The target is the LSU ribosomal protein L7AE from Eubacteriales.

Target sequence: MSENRIYSFIGLARKAGKVAAGDCAVESAIKRGKAACVILSEDASPNTEKKYLGICGAKGIPIIRFGARQRLGEILGKEMYSVIAVTDMGFASRIEEMIQDESNHDKLR

Starting nanobody, numbered sequentially along its chain: QVQLVESGGGLVQAGGSLRLSCAASGFTRVIDIMYWYRQAPGKEREWVAAISSKGDTTEYADSVKGRFTISRDNAKNTVYLQMNSLKPEDTAVYYCYVFFGKQYWGQGTQVTVSA

Predicted starting complex, target first:
């Protein structure tokens, strides 16, 4: 599954010290100017989505919608994560590119 | 080729209305979150509004709440900004913005609100 590549790459970003995971850690990364993007799970609650739409909009931080809370938790060492911050633009850009590539493969079917 | 093209800007009297559009083309999938930003002369670019892919979650900067409405038409891959009760301080170049592997900005459309 091509999505497994994306989850694995997020895990790599974490091992490189470039991920803040969970609501508190993400807000802290945003406040410190460290967040290059925020990944919001596709099954995040409406309240969580609305919160980060505002915070990230005001700070000029892009949001990437990807994944399921449970799968992000598994990769990052917890039960669930609905929001994470990637603190390096190179990793952030690559993750979105991988998501684009996944969408193209789906269209060819 | 990915492209964002804004339109609908112009000169309007205070209290008037304008509707901005941003047509997105060349994207390989439906764009998730679409944004409006603006930049007045001599000021930093500031966020105005954002809308989710489904169009059911929106957020606005405090300075425009109640006056501006963001909406989208996914069939046309277009985002709109309805601007009502315009004030001279709304004068700026308005940009649409998406993050899709990298940052994409439109060319901007000028909105000028005269007293």

All structures and binding effects described here are computed, not observed.

## Candidate 1: positions 55, 57 and 100

The binder edits are G55->R, T57->I and F100->D. G55 has no stable partner, T57 hydrogen-bonds to target E49 and lies against E49, K50 and L53, and F100 meets target Q100 through packing and a backbone hydrogen bond.

Predicted binding is stronger, and all three edits are kept. R55 forms a salt bridge with target E49 and hydrogen-bonds to the A44 backbone, despite sitting near the target's positive R65. I57 extends the packing to target P46, while D100 only grazes Q100. Binder S52 gains hydrogen bonds to E49 and R65, and binder K54 pairs with target E42. This richer CDR2 network probably helps, though no edit is isolated.

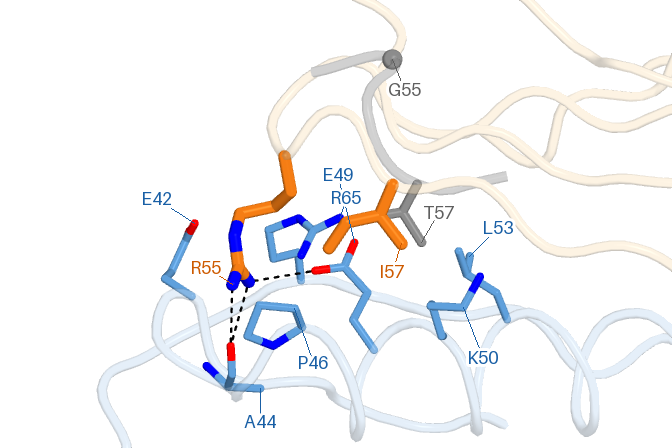
T57->I and G55->R near target A44, P46, E49 and R65, with old side chains gray, new ones orange and target residues blue. Throughout, dashed lines are the polar contacts of just the one model drawn; the text counts only contacts that most of the models share.

## Candidate 2: positions 29, 33 and 57

Next come R29->I, I33->L and I57->R. R29 rests against target K107, I33 against L53 and I63, and I57 against P46, E49, K50 and L53.

The modelled interface deteriorates sharply. No reliable pose emerges, so contacts cannot reveal which edit is responsible.

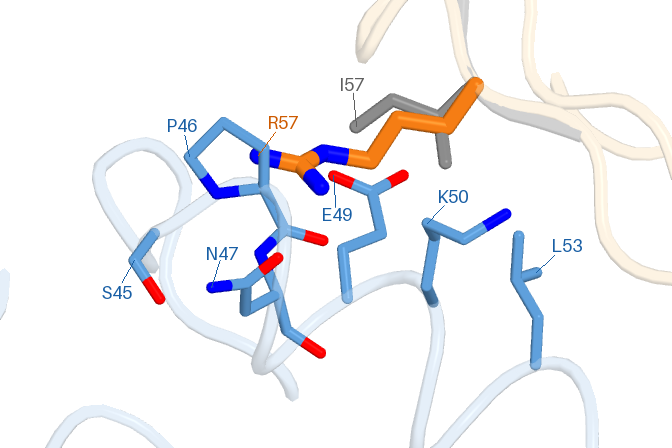
I57->R overlaid on the earlier pose, near target P46, E49, K50 and L53.

## Candidate 3: position 101

G101->S replaces a CDR3 glycine that only brushes target E96 and Q100.

Predicted binding is essentially unchanged, and glycine stays. The serine adds a hydrogen bond to Q100, which may be worth little more than the bonds to water it replaces.

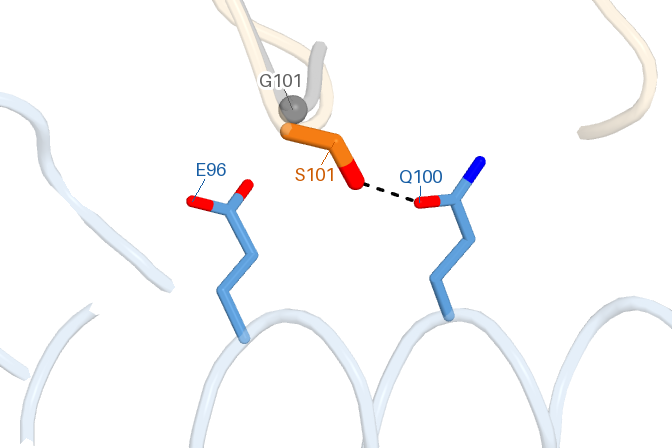
G101->S beside target E96 and Q100.

## Candidate 4: position 57

I57->H changes the CDR2 residue covering target P46, E49, K50 and L53.

Predicted binding is much weaker than for the best design so far. Histidine keeps the other contacts but loses L53. A flat, polar ring probably suits this helical surface less well than a branched aliphatic side chain.

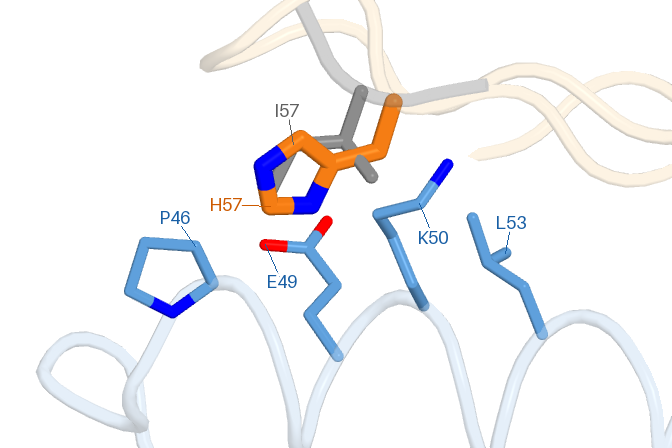
I57->H against target P46, E49, K50 and L53.

## Candidate 5: positions 28, 54 and 58

This candidate combines T28->S, K54->M and T58->I. The backbones of T28 and T58 hydrogen-bond to target K107 and K50, respectively, and K54 pairs with target E42.

The modelled interface deteriorates. I58 keeps its backbone bond, but S28 merely leans on K107 and M54 finds no lasting partner. Binder S52 also releases target R65. The lost polar contacts are a plausible shared cause.

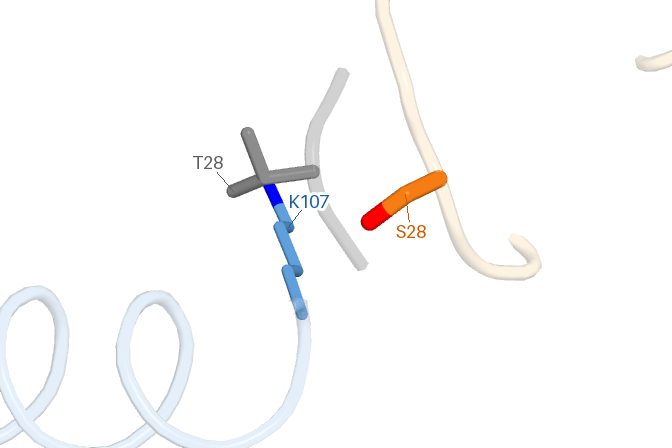
T28->S beside target K107, with the old binder overlaid on the new pose.

## Candidate 6: positions 35, 59 and 101

The edits are Y35->L, E59->Y and G101->S. Y35 skims target G57 and I63, E59 forms a salt bridge with target K50, and G101 lies near E96 and Q100.

Predicted binding is far weaker, with no dependable pose. Since G101->S alone is neutral, suspicion falls on removing the ring at 35, the charge at 59, or both.

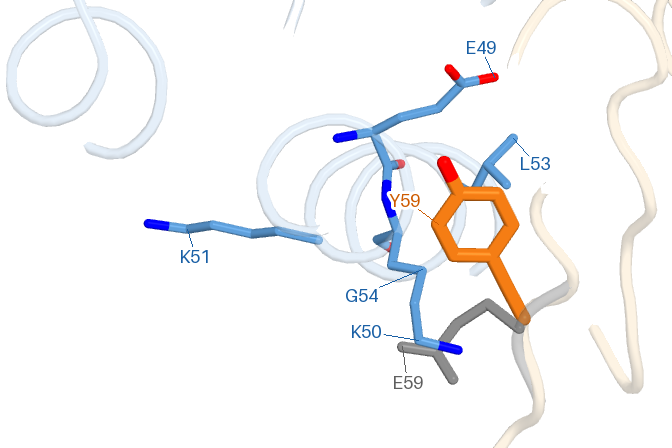
E59->Y overlaid on the earlier pose, near target K50, L53 and G54.

## Candidate 7: positions 55, 59 and 101

Here R55->Y joins E59->D and G101->I. R55 and E59 form salt bridges with target E49 and K50, respectively, while G101 makes little contact.

The result is weaker predicted binding. Y55 keeps the bond to target A44 and I101 packs against Q100, but both salt bridges disappear, as does binder K54's with E42. Aspartate may simply be too short to engage K50.

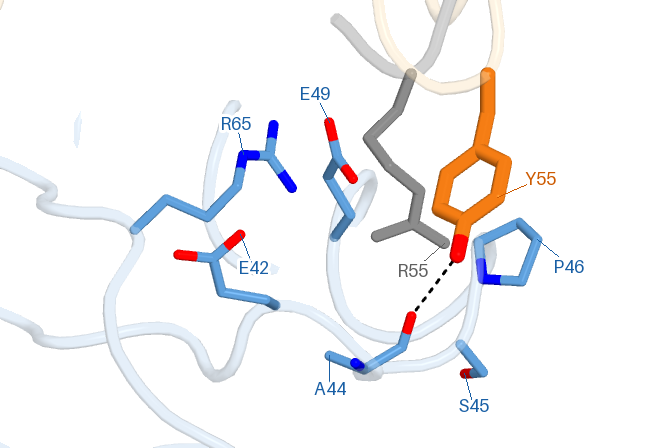
R55->Y near target A44, P46 and E49.

## Candidate 8: positions 32, 52 and 99

D32->L, S52->N and F99->T span all three binding loops. D32 pairs with target R65, S52 hydrogen-bonds to E49 and R65, and F99 lies against target P62 and E96.

The modelled interface deteriorates badly. L32 touches R65 without complementing its charge, N52 bonds only to E49, and T99 loses the ring's packing. Binder R55 also lets go of target A44. Several losses probably add up.

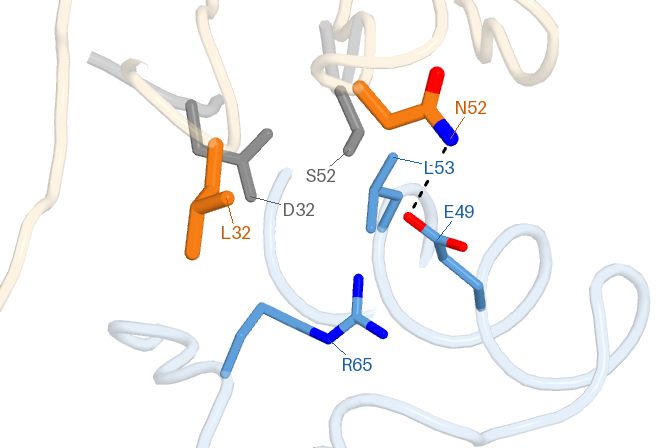
S52->N and D32->L near target E49, L53 and R65.

## Candidate 9: positions 32, 55 and 58

The next edits are D32->N, R55->P and T58->S. D32 pairs with target R65, R55 engages A44 and E49, and T58's backbone bonds to K50.

Predicted binding holds about level, and the edits are not kept. P55 has no steady contact, S58 retains the backbone bond, and both N32 and the binder's S53 backbone hydrogen-bond to R65. These bonds, and one less positive charge near R65, may offset the lost salt bridges.

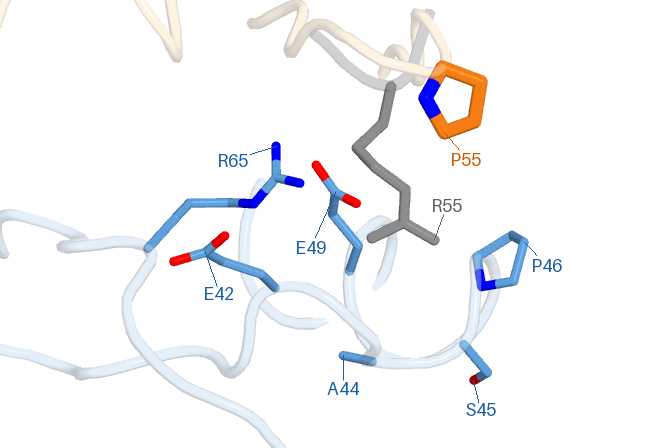
R55->P near target A44, E49 and R65.

## Candidate 10: position 99

F99->H swaps the CDR3 ring resting on target P62 and E96.

The modelled interface improves, making this the best design so far. Histidine preserves that packing and adds a hydrogen bond to E96, which likely explains the gain even though binder K54 loses its salt bridge to E42.

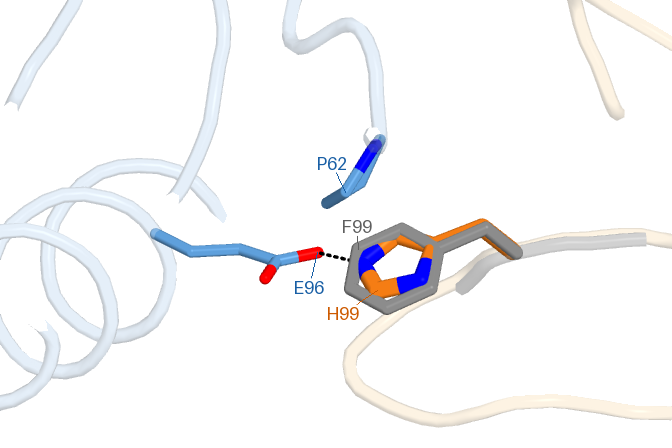
F99->H against target P62 and E96.

## Candidate 11: positions 52, 58 and 103

This candidate carries S52->G, T58->A and Q103->D. S52 bonds to target E49 and R65, T58's backbone bonds to K50, and Q103 has no regular target contact.

Predicted binding is stronger, so all three carry forward. G52 gives up the serine's bonds, binder A58 keeps its backbone bond, and D103 remains unengaged. Binder R55 shifts its packing from E49 to P46, and I57 leaves target L53. These contacts do not readily explain the gain.

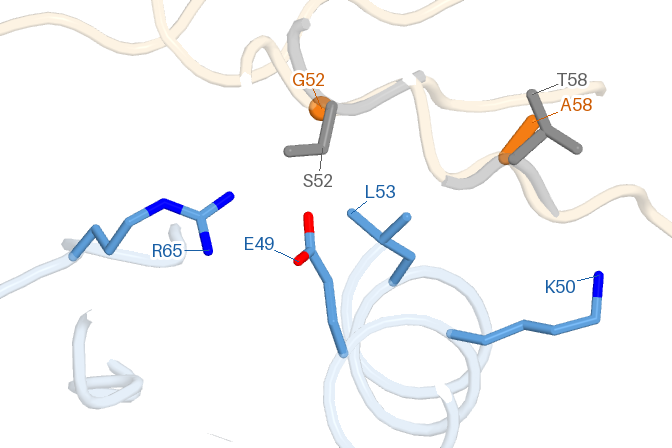
S52->G and T58->A near target E49, K50, L53 and R65.

## Candidate 12: positions 29, 33 and 101

Now come R29->K, I33->R and G101->L. R29 brushes target Q100 and S103, I33 sits on L53 and I63, and G101's backbone now bonds to E96.

The modelled interface deteriorates greatly, and the pose shifts. K29 stays peripheral, R33 adds a bond to the I63 backbone and L101 adds packing, but binder D32 loses its salt bridge and R55 releases target A44 and P46. A long, charged residue on the hydrophobic patch may be what displaces the binder.

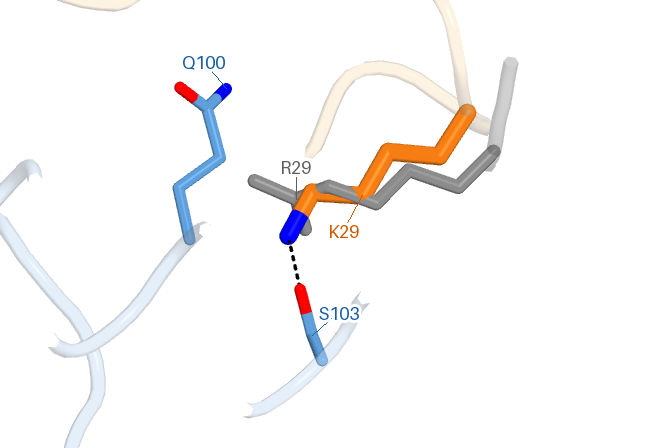
R29->K near target Q100 and S103.

## Candidate 13: position 101

G101->R adds a long side chain where only the backbone bonds to target E96.

Predicted binding barely moves, so glycine remains. Arginine keeps that bond, lies along target E96, E97 and Q100, and hydrogen-bonds to Q100. Binder H99 loses its packing against E96, however, which may cancel the benefit.

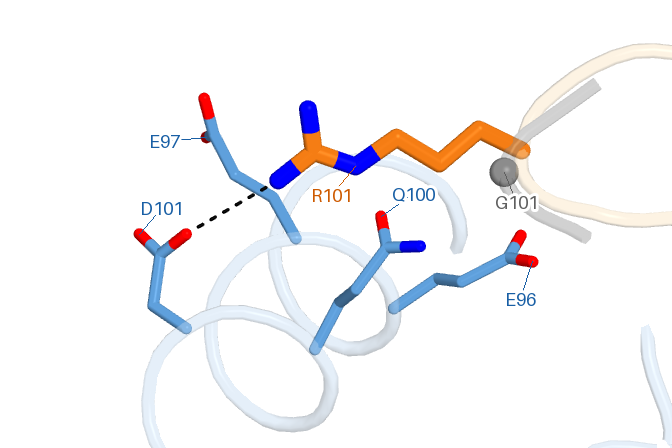
G101->R beside target E96, E97 and Q100.

## Candidate 14: positions 52, 100 and 101

The edits are G52->T, D100->T and G101->E. G52 grazes target E49, L53 and R65, D100 now hydrogen-bonds to target Q100, and G101 bonds to E96.

Predicted binding is weaker. T52 packs against L53 while binder A50 loses that contact, and the bonds from 100 and 101 vanish. Crowding at L53 and an added acid near E96 could both contribute.

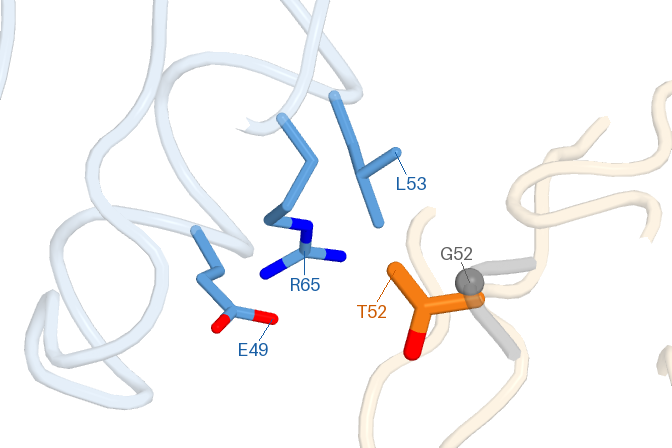
G52->T near target E49, L53 and R65.

## Candidate 15: positions 29, 35 and 52

R29->T, Y35->M and G52->S alter light contacts: R29 with target Q100 and S103, Y35 with G57 and I63, and G52 with E49, L53 and R65.

The modelled interface deteriorates. T29 stays peripheral, M35 packs against target G57, and S52 regains its hydrogen bonds. Binder R55 and E59 lose packing against target P46 and G54, respectively, but the contacts offer no clear cause.

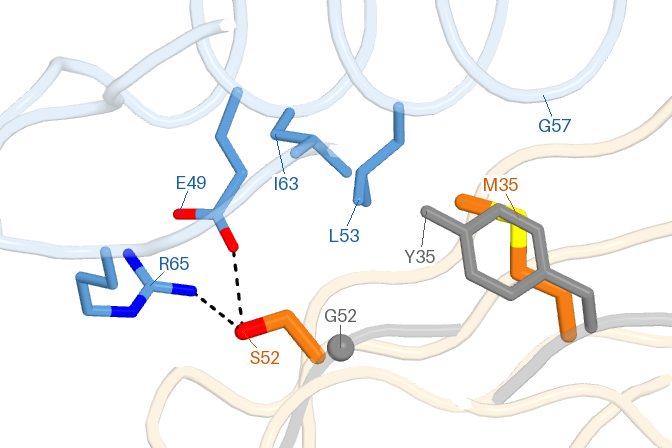
G52->S and Y35->M near target E49, G57, I63 and R65.

## Candidate 16: positions 32, 55 and 99

Here the edits are D32->W, R55->N and H99->Y. D32 pairs with target R65, R55 engages A44, P46 and E49, and H99 rests on P62 and bonds to E96.

Predicted binding is far weaker. W32 spreads over target L40, E49, I63 and R65, and Y99 reaches I64, while N55 disengages. The extra packing apparently cannot replace the lost salt bridges and hydrogen bonds.

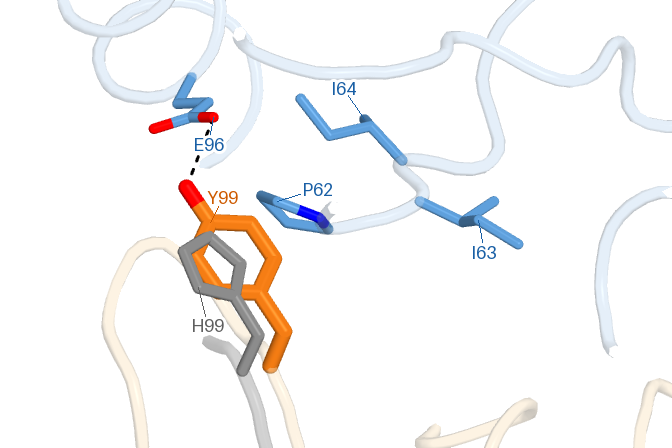
H99->Y near target P62, I64 and E96.

## Candidate 17: positions 28, 50 and 55

T28->M comes with A50->L and R55->E. T28 hydrogen-bonds to target K107, A50 sits against L53, and R55 pairs with E49.

The modelled interface deteriorates severely, leaving no trustworthy pose. Repulsion between binder E55 and target E49, or crowding by the leucine, could be responsible.

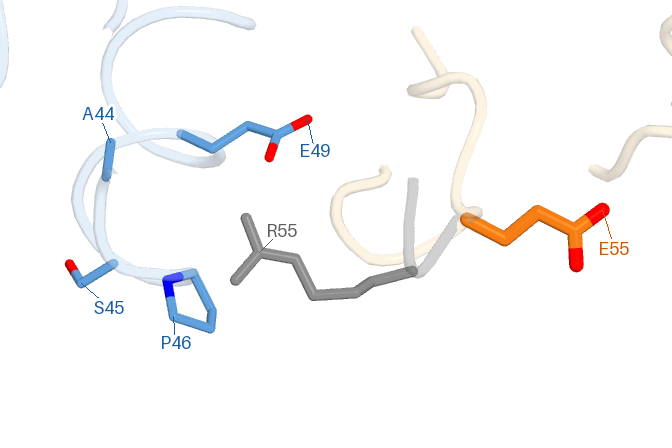
R55->E overlaid on the earlier pose, near target A44, P46 and E49.

## What the predictions favor

The best design is candidate 11, with far stronger predicted binding than the start and a confidently modelled interface. It carries S52->G, G55->R, T57->I, T58->A, F99->H, F100->D and Q103->D.

Final sequence: QVQLVESGGGLVQAGGSLRLSCAASGFTRVIDIMYWYRQAPGKEREWVAAIGSKRDIAEYADSVKGRFTISRDNAKNTVYLQMNSLKPEDTAVYYCYVHDGKDYWGQGTQVTVSA

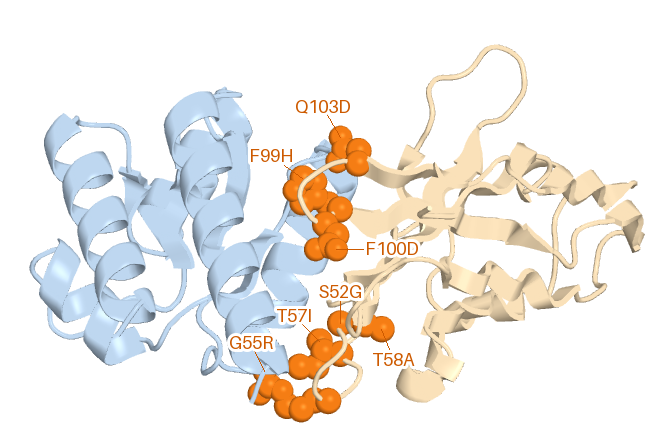
The final complex, with the target pale blue, the binder pale orange and side chains that differ from the start as orange spheres.

The predictions favor a nonpolar center. Binder I33, W47, A50 and I57 cover the target helix from P46 to A58 and nearby I63, while binder Y37 bonds to the target's G57 backbone. At binder position 57, isoleucine is strongly preferred to histidine.

Around that center, they favor matched polar groups: binder D32 with target R65, E59 with K50, and R55 with E49, although N32 and P55 are tolerated together alongside S58. Position 99 does best with histidine, a ring that both packs and bonds to target E96. Binder positions 58 and 101 bond through their backbones, and neither serine nor arginine at 101 adds a predicted benefit. Glycine at 52 is favored, though only tested alongside other edits.

The combined edits suggest avoiding positive charge at binder positions 33 and 57, bulk at 32, 50 and 52, an acid at 55, and replacement of Y35 or E59. Extra contacts tend not to improve predicted binding when they cost a well-matched polar pair.